Scientist: The target is dihydroneopterin aldolase from Synergistota, an enzyme of folate synthesis.

Its sequence is: MLYTLVVEGMRFHAFHGSLEVERELGQVLDISINFSYRAEPGEEDLPEKTFPYQKAYEIVQSIVMNTKFRTAEALALAISRQLLKGCPTGEFVQTTIKRGQLYVPGVLDHVGVTVEVCREDLED

The starting design, a 90-residue minibinder, is: HNGLSEERKRELIAEWLALQAELQPIQKEYEKQFDKHTAYHNANIGNVASSDVYKNLKKAIEDFYKYSLAYFKEAGEIVRKQQAIVDALR

Predicted complex (target, then binder):
Amino acid sequence: MLYTLVVEGMRFHAFHGSLEVERELGQVLDISINFSYRAEPGEEDLPEKTFPYQKAYEIVQSIVMNTKFRTAEALALAISRQLLKGCPTGEFVQTTIKRGQLYVPGVLDHVGVTVEVCREDLED
Amino acid sequence: HNGLSEERKRELIAEWLALQAELQPIQKEYEKQFDKHTAYHNANIGNVASSDVYKNLKKAIEDFYKYSLAYFKEAGEIVRKQQAIVDALR
Repeated sequence: MLYTLVVEGMRFHAFHGSLEVERELGQVLDISINFSYRAEPGEEDLPEKTFPYQKAYEIVQSIVMNTKFRTAEALALAISRQLLKGCPTGEFVQTTIKRGQLYVPGVLDHVGVTVEVCREDLED
Repeated sequence: HNGLSEERKRELIAEWLALQAELQPIQKEYEKQFDKHTAYHNANIGNVASSDVYKNLKKAIEDFYKYSLAYFKEAGEIVRKQQAIVDALR
């Protein structure tokens, strides 16, 4: 059976971006993950066969706070790769990064990027 | 591990609860400081052409970054200790 761990709305003040003001002054990023893993029938009630959200949060926090990527795509990819490395039974992950700062004349809630990475993509 | 006495199990549960009581206030304080920092940043980011605004904002950002790293280290240690207790009770 395929299950998805959902961790939504992880907020960090971080320094990712291509603009120097973003890299020097930072911004709040909102990060969500959907992490898919497999467990055999009858394992659904075994805590040790699940992926703990505490570990997922720790991985996300460590990357977000200790790196400075120029693009949200690169940050999301780095997070996705590390999540899959941290869980051998993980099959794929979606990582979404949202920011509220807008560089267009429009009324919208946020701009974001979603990256989907499967285990086969780790070979890069 | 089911080799533990009932007394030892109760001691571990009490320790887990004490760790939770230690974690809760520092986590709540971090959330408060995060929101306060975000509001300050939003109020000043549009005025960084002023040298004084820029310098004050940059100092606030550096201070909040250091605070955040200290928080993640402290809170992470507490959670790691809680996880060790969970593993021992399993």

Where does it sit?

Colleague: Its two long helices and their connecting loop cover the target's strand residues R11, F12, H13, Q27 and V28, loop residues F15 and G26, and helical residues including E24, L25, Q54, Q61 and M65. All structures and binding outcomes here are computed, not measured.

Scientist: The first trial makes D35N and K58N in the binder. D35, in helix 1, forms a salt bridge with target R11, and K58, in helix 2, forms one with target E24. What do you predict for engagement?

Colleague: Probably weaker engagement, so the start remains the running best. N35 only grazes target R11, and N58 only grazes E24 and L25. Neutral amides cannot replace the charge pairing, which likely explains the loss, though either substitution could be responsible.

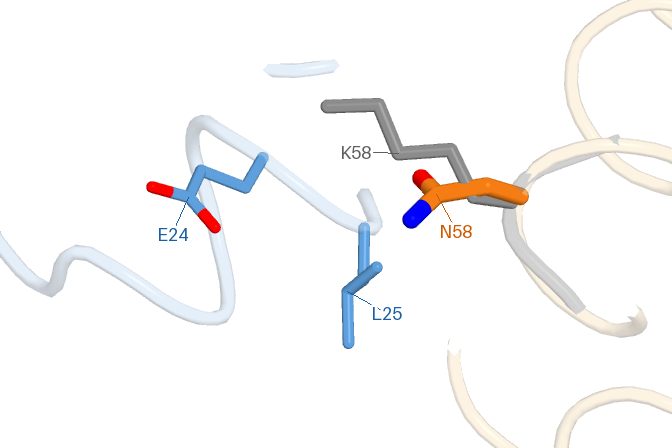
Binder K58N near target E24 and L25, with the old side chain gray, the new one orange and target residues blue. Only one of the repeated predictions is pictured each time, with dashes for its possible hydrogen bonds; a bond that most other predictions lack is treated as absent in the text.

Scientist: Binder L57, in helix 2, just brushes target L25. If L57I were built, would it beat the running best?

Colleague: Probably not; it is predicted to fall short. I57 does rest against target L25, but binder H41 trades its hydrogen bond to that residue's backbone for packing. Binder Y65 also loses contact with target F15 and its hydrogen bond to the M65 backbone. Isoleucine branches close to the main chain, which may nudge the helix out of position.

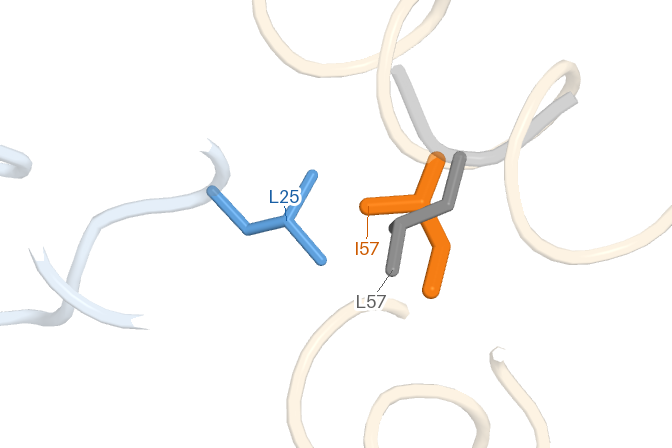
Binder L57I beside target L25.

Scientist: Next come K58R and I61E in binder helix 2. K58 pairs with target E24, and I61 lies against target F15 and L25. Is that likely to harm binding?

Colleague: No, it is likely neutral, and neither is kept. R58 preserves the salt bridge and adds packing on target L25, while E61 still touches F15 and L25. Arginine retains the positive charge, and glutamate's carbon stem may partly stand in for isoleucine.

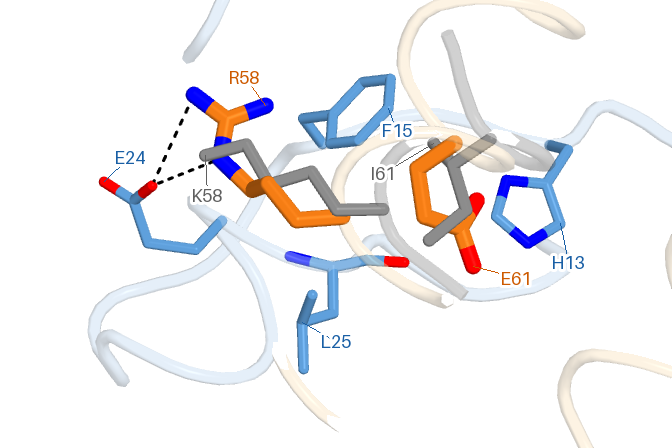
Binder I61E and K58R with target H13, F15, E24 and L25.

Scientist: Binder I45, in the connecting loop, touches target L25, and F72, in helix 2, covers target F12, Q61 and M65. Is I45F with F72S worth synthesizing for tighter binding?

Colleague: Probably not; predicted binding looks unchanged. F45 spreads across target V21, E22, L25 and Q101, while little S72 has no lasting contact. Other contacts shift too, and binder K58 loses its salt bridge. Gains and losses may cancel, but the pair cannot establish that.

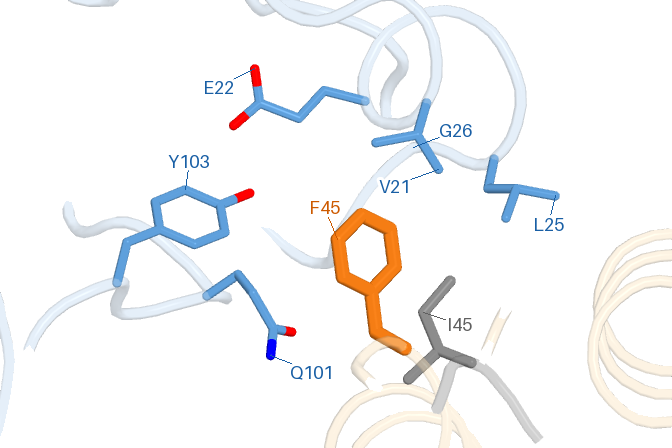
Binder I45F among target V21, E22, L25 and Q101.

Scientist: In binder helix 2, Y54 rests on target L25 and V79 on target Q54. Can Y54T with V79A be regarded as beneficial?

Colleague: No, the pair is predicted to be detrimental. Neither T54 nor A79 stays in touch with the target. Both are probably too short to reach, though their shares of the loss are unknown.

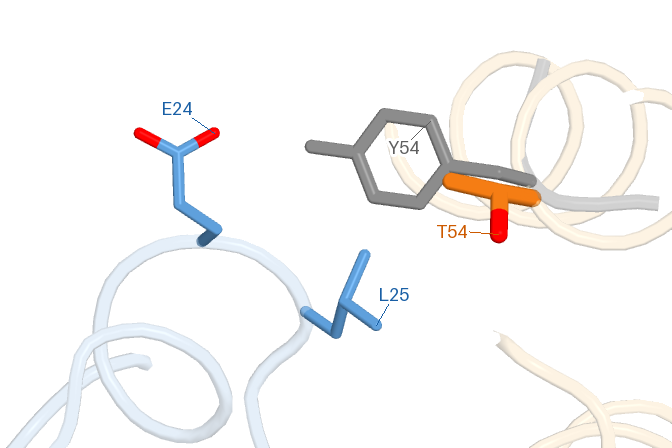
Binder Y54T near target E24 and L25.

Scientist: Binder H41, in helix 1, leans on target H13 and hydrogen bonds to the backbone of L25 and G26. What should H41Y do to engagement?

Colleague: Probably strengthen it, and this becomes the running best. Y41 lies against target H13, G26 and Q27, retaining a hydrogen bond to the G26 backbone, and binder I61 now reaches target H13. The larger ring likely covers this surface more fully, helped by glycine having no side chain in the way.

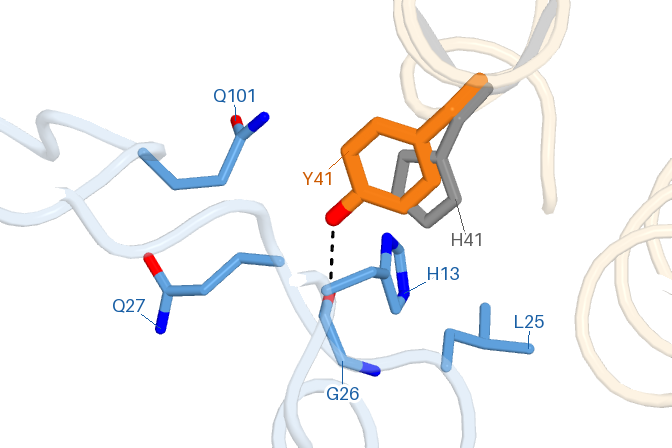
Binder H41Y with target H13, L25, G26 and Q27.

Scientist: H1, at the binder's N-terminus, has no lasting target contact. Would H1S outdo the new running best?

Colleague: Probably not; they are expected to be even. S1 is equally out of reach. Binder Y41 loses its contact with target Q27, but nothing in the contacts links that to such a remote substitution.

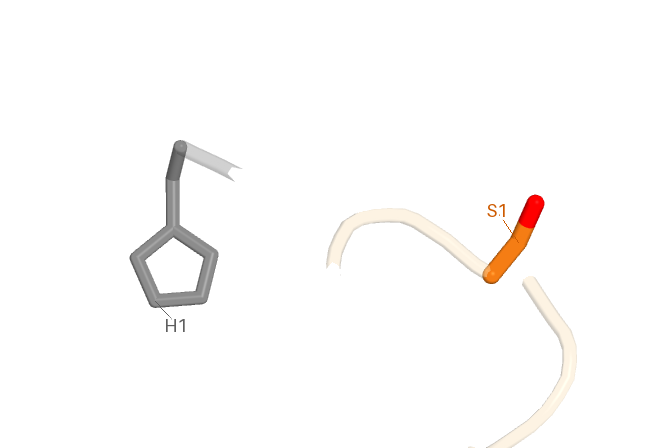
Binder H1S, with the old binder laid onto the new pose and no target residue close enough to draw.

Scientist: In the running best, binder loop residue V48 touches target L25, and F72 covers target F12, Y57, Q61 and M65. Is V48I with F72Y likely to hurt?

Colleague: No, the prediction is neutral, so both are set aside. I48 still meets target L25, and Y72 keeps the ring's contacts while adding a hydrogen bond to target Y57. Such a bond may bring little, because its partners must give up bonds to water.

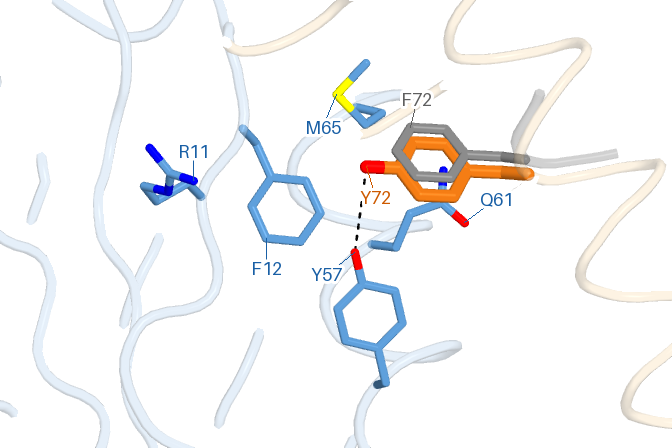
Binder F72Y with target F12, Y57, Q61 and M65.

Scientist: Binder Y41 covers target H13, G26 and Q27 and hydrogen bonds to the G26 backbone. Is Y41F worth making for a tighter binder?

Colleague: Probably not; modelled binding is about the same, and tyrosine stays. F41 keeps the packing without the hydrogen bond. That suggests the advantage over histidine comes mainly from the larger, more hydrophobic ring, with the hydroxyl dispensable.

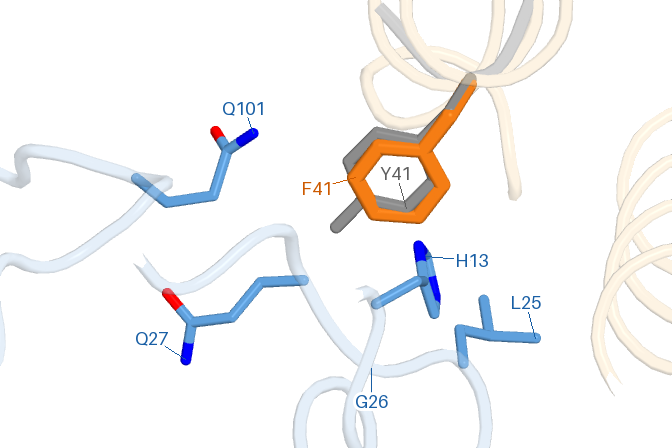
Binder Y41F with target H13, L25, G26 and Q27.

Scientist: Binder I61 touches target H13, F15 and L25, while D87, late in helix 2, has no stable partner on the target. Would you count I61T with D87A as beneficial?

Colleague: Yes, it is predicted to be, and both enter the running best. T61 keeps target F15 and L25 but leaves H13, and A87 makes no contact. Binder Y41 and L57 now settle against target L25, and binder Q83 against target Q54, although binder I45 loosens from L25 and binder H37 loses a hydrogen bond to target H13. Smaller threonine may let the helices seat differently, or alanine may steady its helix. Neither can take the credit alone.

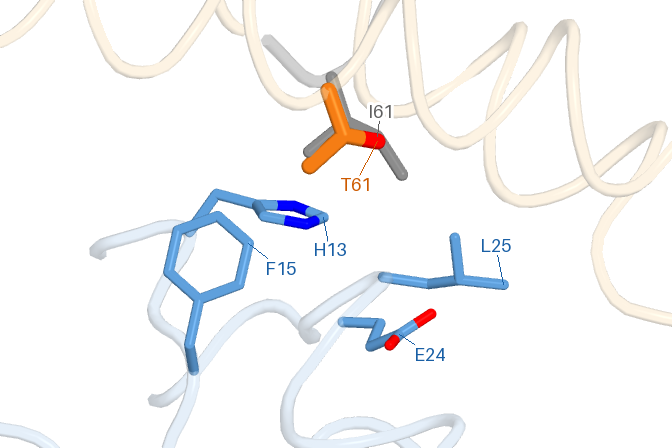
Binder I61T with target H13, F15, E24 and L25.

Scientist: Binder F34, in helix 1, lies over target R11, F12 and V28, and C-terminal R90 touches target P47. What is the forecast for F34E with R90Y?

Colleague: Probably much weaker engagement, and the pair is dropped. The binder can no longer be placed reliably, so there are no new contacts to describe. Putting a charge where a ring covered a largely hydrophobic patch is the natural suspect, but R90Y may contribute.

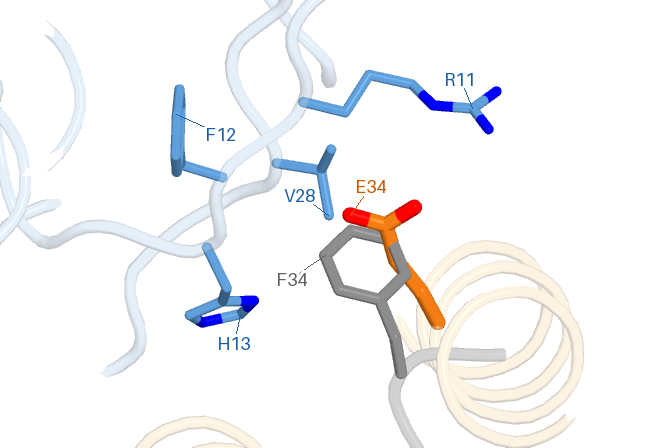
Binder F34E with target R11, F12, H13 and V28.

Scientist: Binder H37, in helix 1, rests on target H13, and I45 now only skims target V21, L25 and Q101. Would H37N with I45T beat the running best?

Colleague: Probably not; a tie is predicted. N37 hydrogen bonds to target H13, and T45 to target Q101, while binder V79 slips off target Q54. Both positions seem to accept polar side chains, whose new bonds perhaps just offset the lost packing.

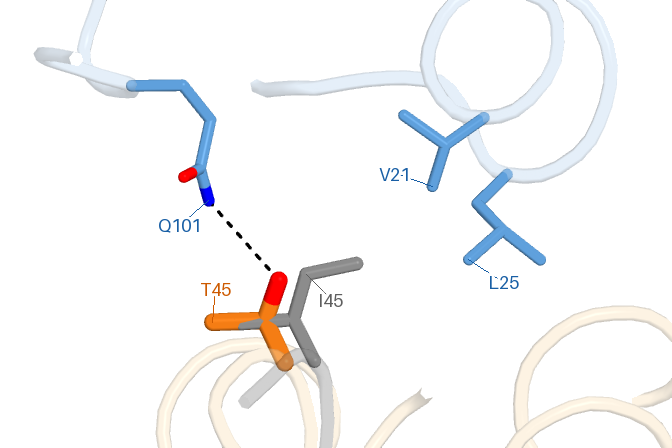
Binder I45T near target V21, L25 and Q101.

Scientist: Binder T38, in helix 1, now makes only glancing contact with target V28. Is T38S likely to be harmful?

Colleague: No, likely neutral. S38 touches target V28 just as lightly, so threonine's extra methyl probably contributes little.

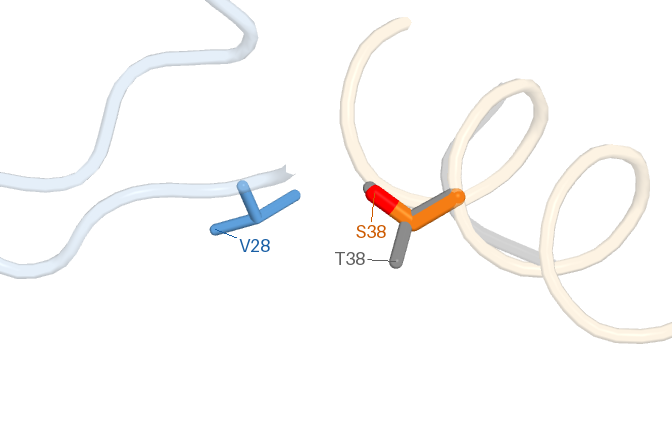
Binder T38S beside target V28.

Scientist: Binder V48 meets target L25, and R80, in helix 2, forms a salt bridge with target E58. Does V48I with R80W merit synthesis for tighter binding?

Colleague: Probably not; computed binding looks unchanged. I48 extends to target V21 as well as L25, while W80 finds no stable contact, and binder R90 leaves target P47. Either the salt bridge matters little or the added packing compensates.

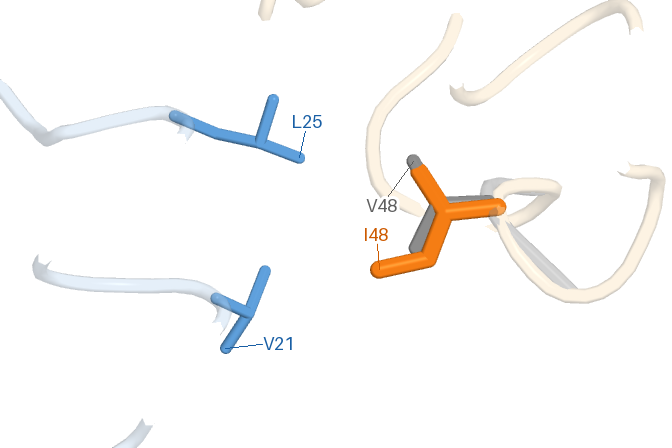
Binder V48I with target V21 and L25.

Scientist: Binder K58 pairs with target E24 and lies along target L25. Can K58E be considered beneficial?

Colleague: No, it is predicted to weaken binding. E58 in the binder still touches target L25 but places a negative charge beside E24. Attraction probably turns to repulsion, consistent with the earlier tie for the arginine pair and the loss for the asparagine pair.

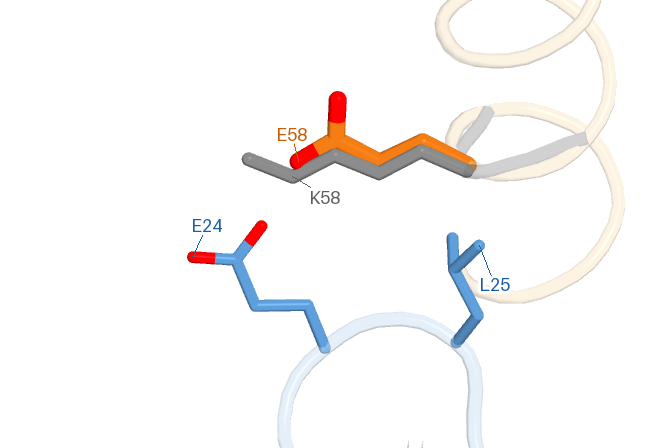
Binder K58E near target E24 and L25.

Scientist: Binder H37 sits against target H13. What do you expect from H37F?

Colleague: Probably no change in engagement, so histidine stays. F37 sits against target H13 too, while binder Y54 loses a hydrogen bond to target E24. Unlike position 41, this spot seems to gain nothing from a larger ring.

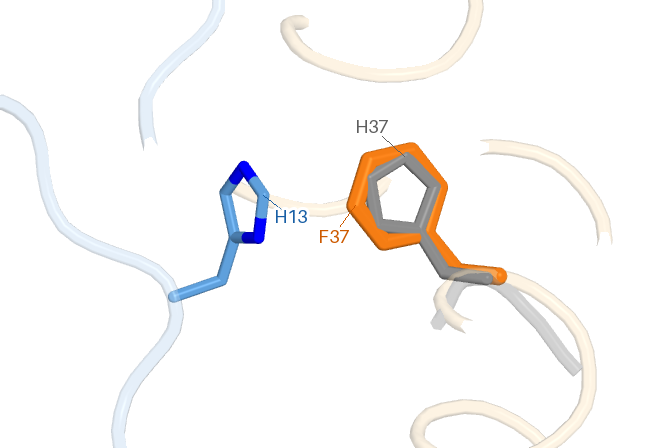
Binder H37F beside target H13.

Scientist: Which design is best overall?

Colleague: The one carrying H41Y, I61T and D87A. It is predicted to bind far better than the start, with a confidently modelled interface.

Its sequence is: HNGLSEERKRELIAEWLALQAELQPIQKEYEKQFDKHTAYYNANIGNVASSDVYKNLKKATEDFYKYSLAYFKEAGEIVRKQQAIVAALR

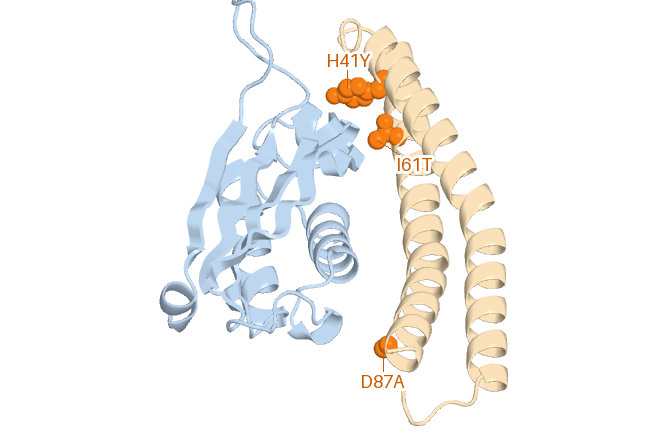
The whole final complex, with the target pale blue, the binder pale orange and the side chains that differ from the start as orange spheres.

Scientist: So what does this target want from a binder?

Colleague: The predictions favor tyrosine or phenylalanine at binder position 41, over target H13, G26 and Q27, and a positive side chain at binder 58, facing target E24. They favor surrounding target L25 with binder V48, Y54, L57 and T61, the threonine supported only together with A87. Binder rings cover much of the rest: F34 on target R11, F12 and V28, F64 on target H13, Y65 on target F15 and M65, and F72 on target F12, Y57, Q61 and M65. Binder positions 37, 38, 45 and 48 look tolerant, and extra hydrogen bonds bring no evident gain.

The predictions argue against an acid at binder 58 and isoleucine at 57. From paired substitutions only, they also discourage neutralizing 35 and 58, shortening 54 and 79, and above all combining a charge at 34 with tyrosine at 90.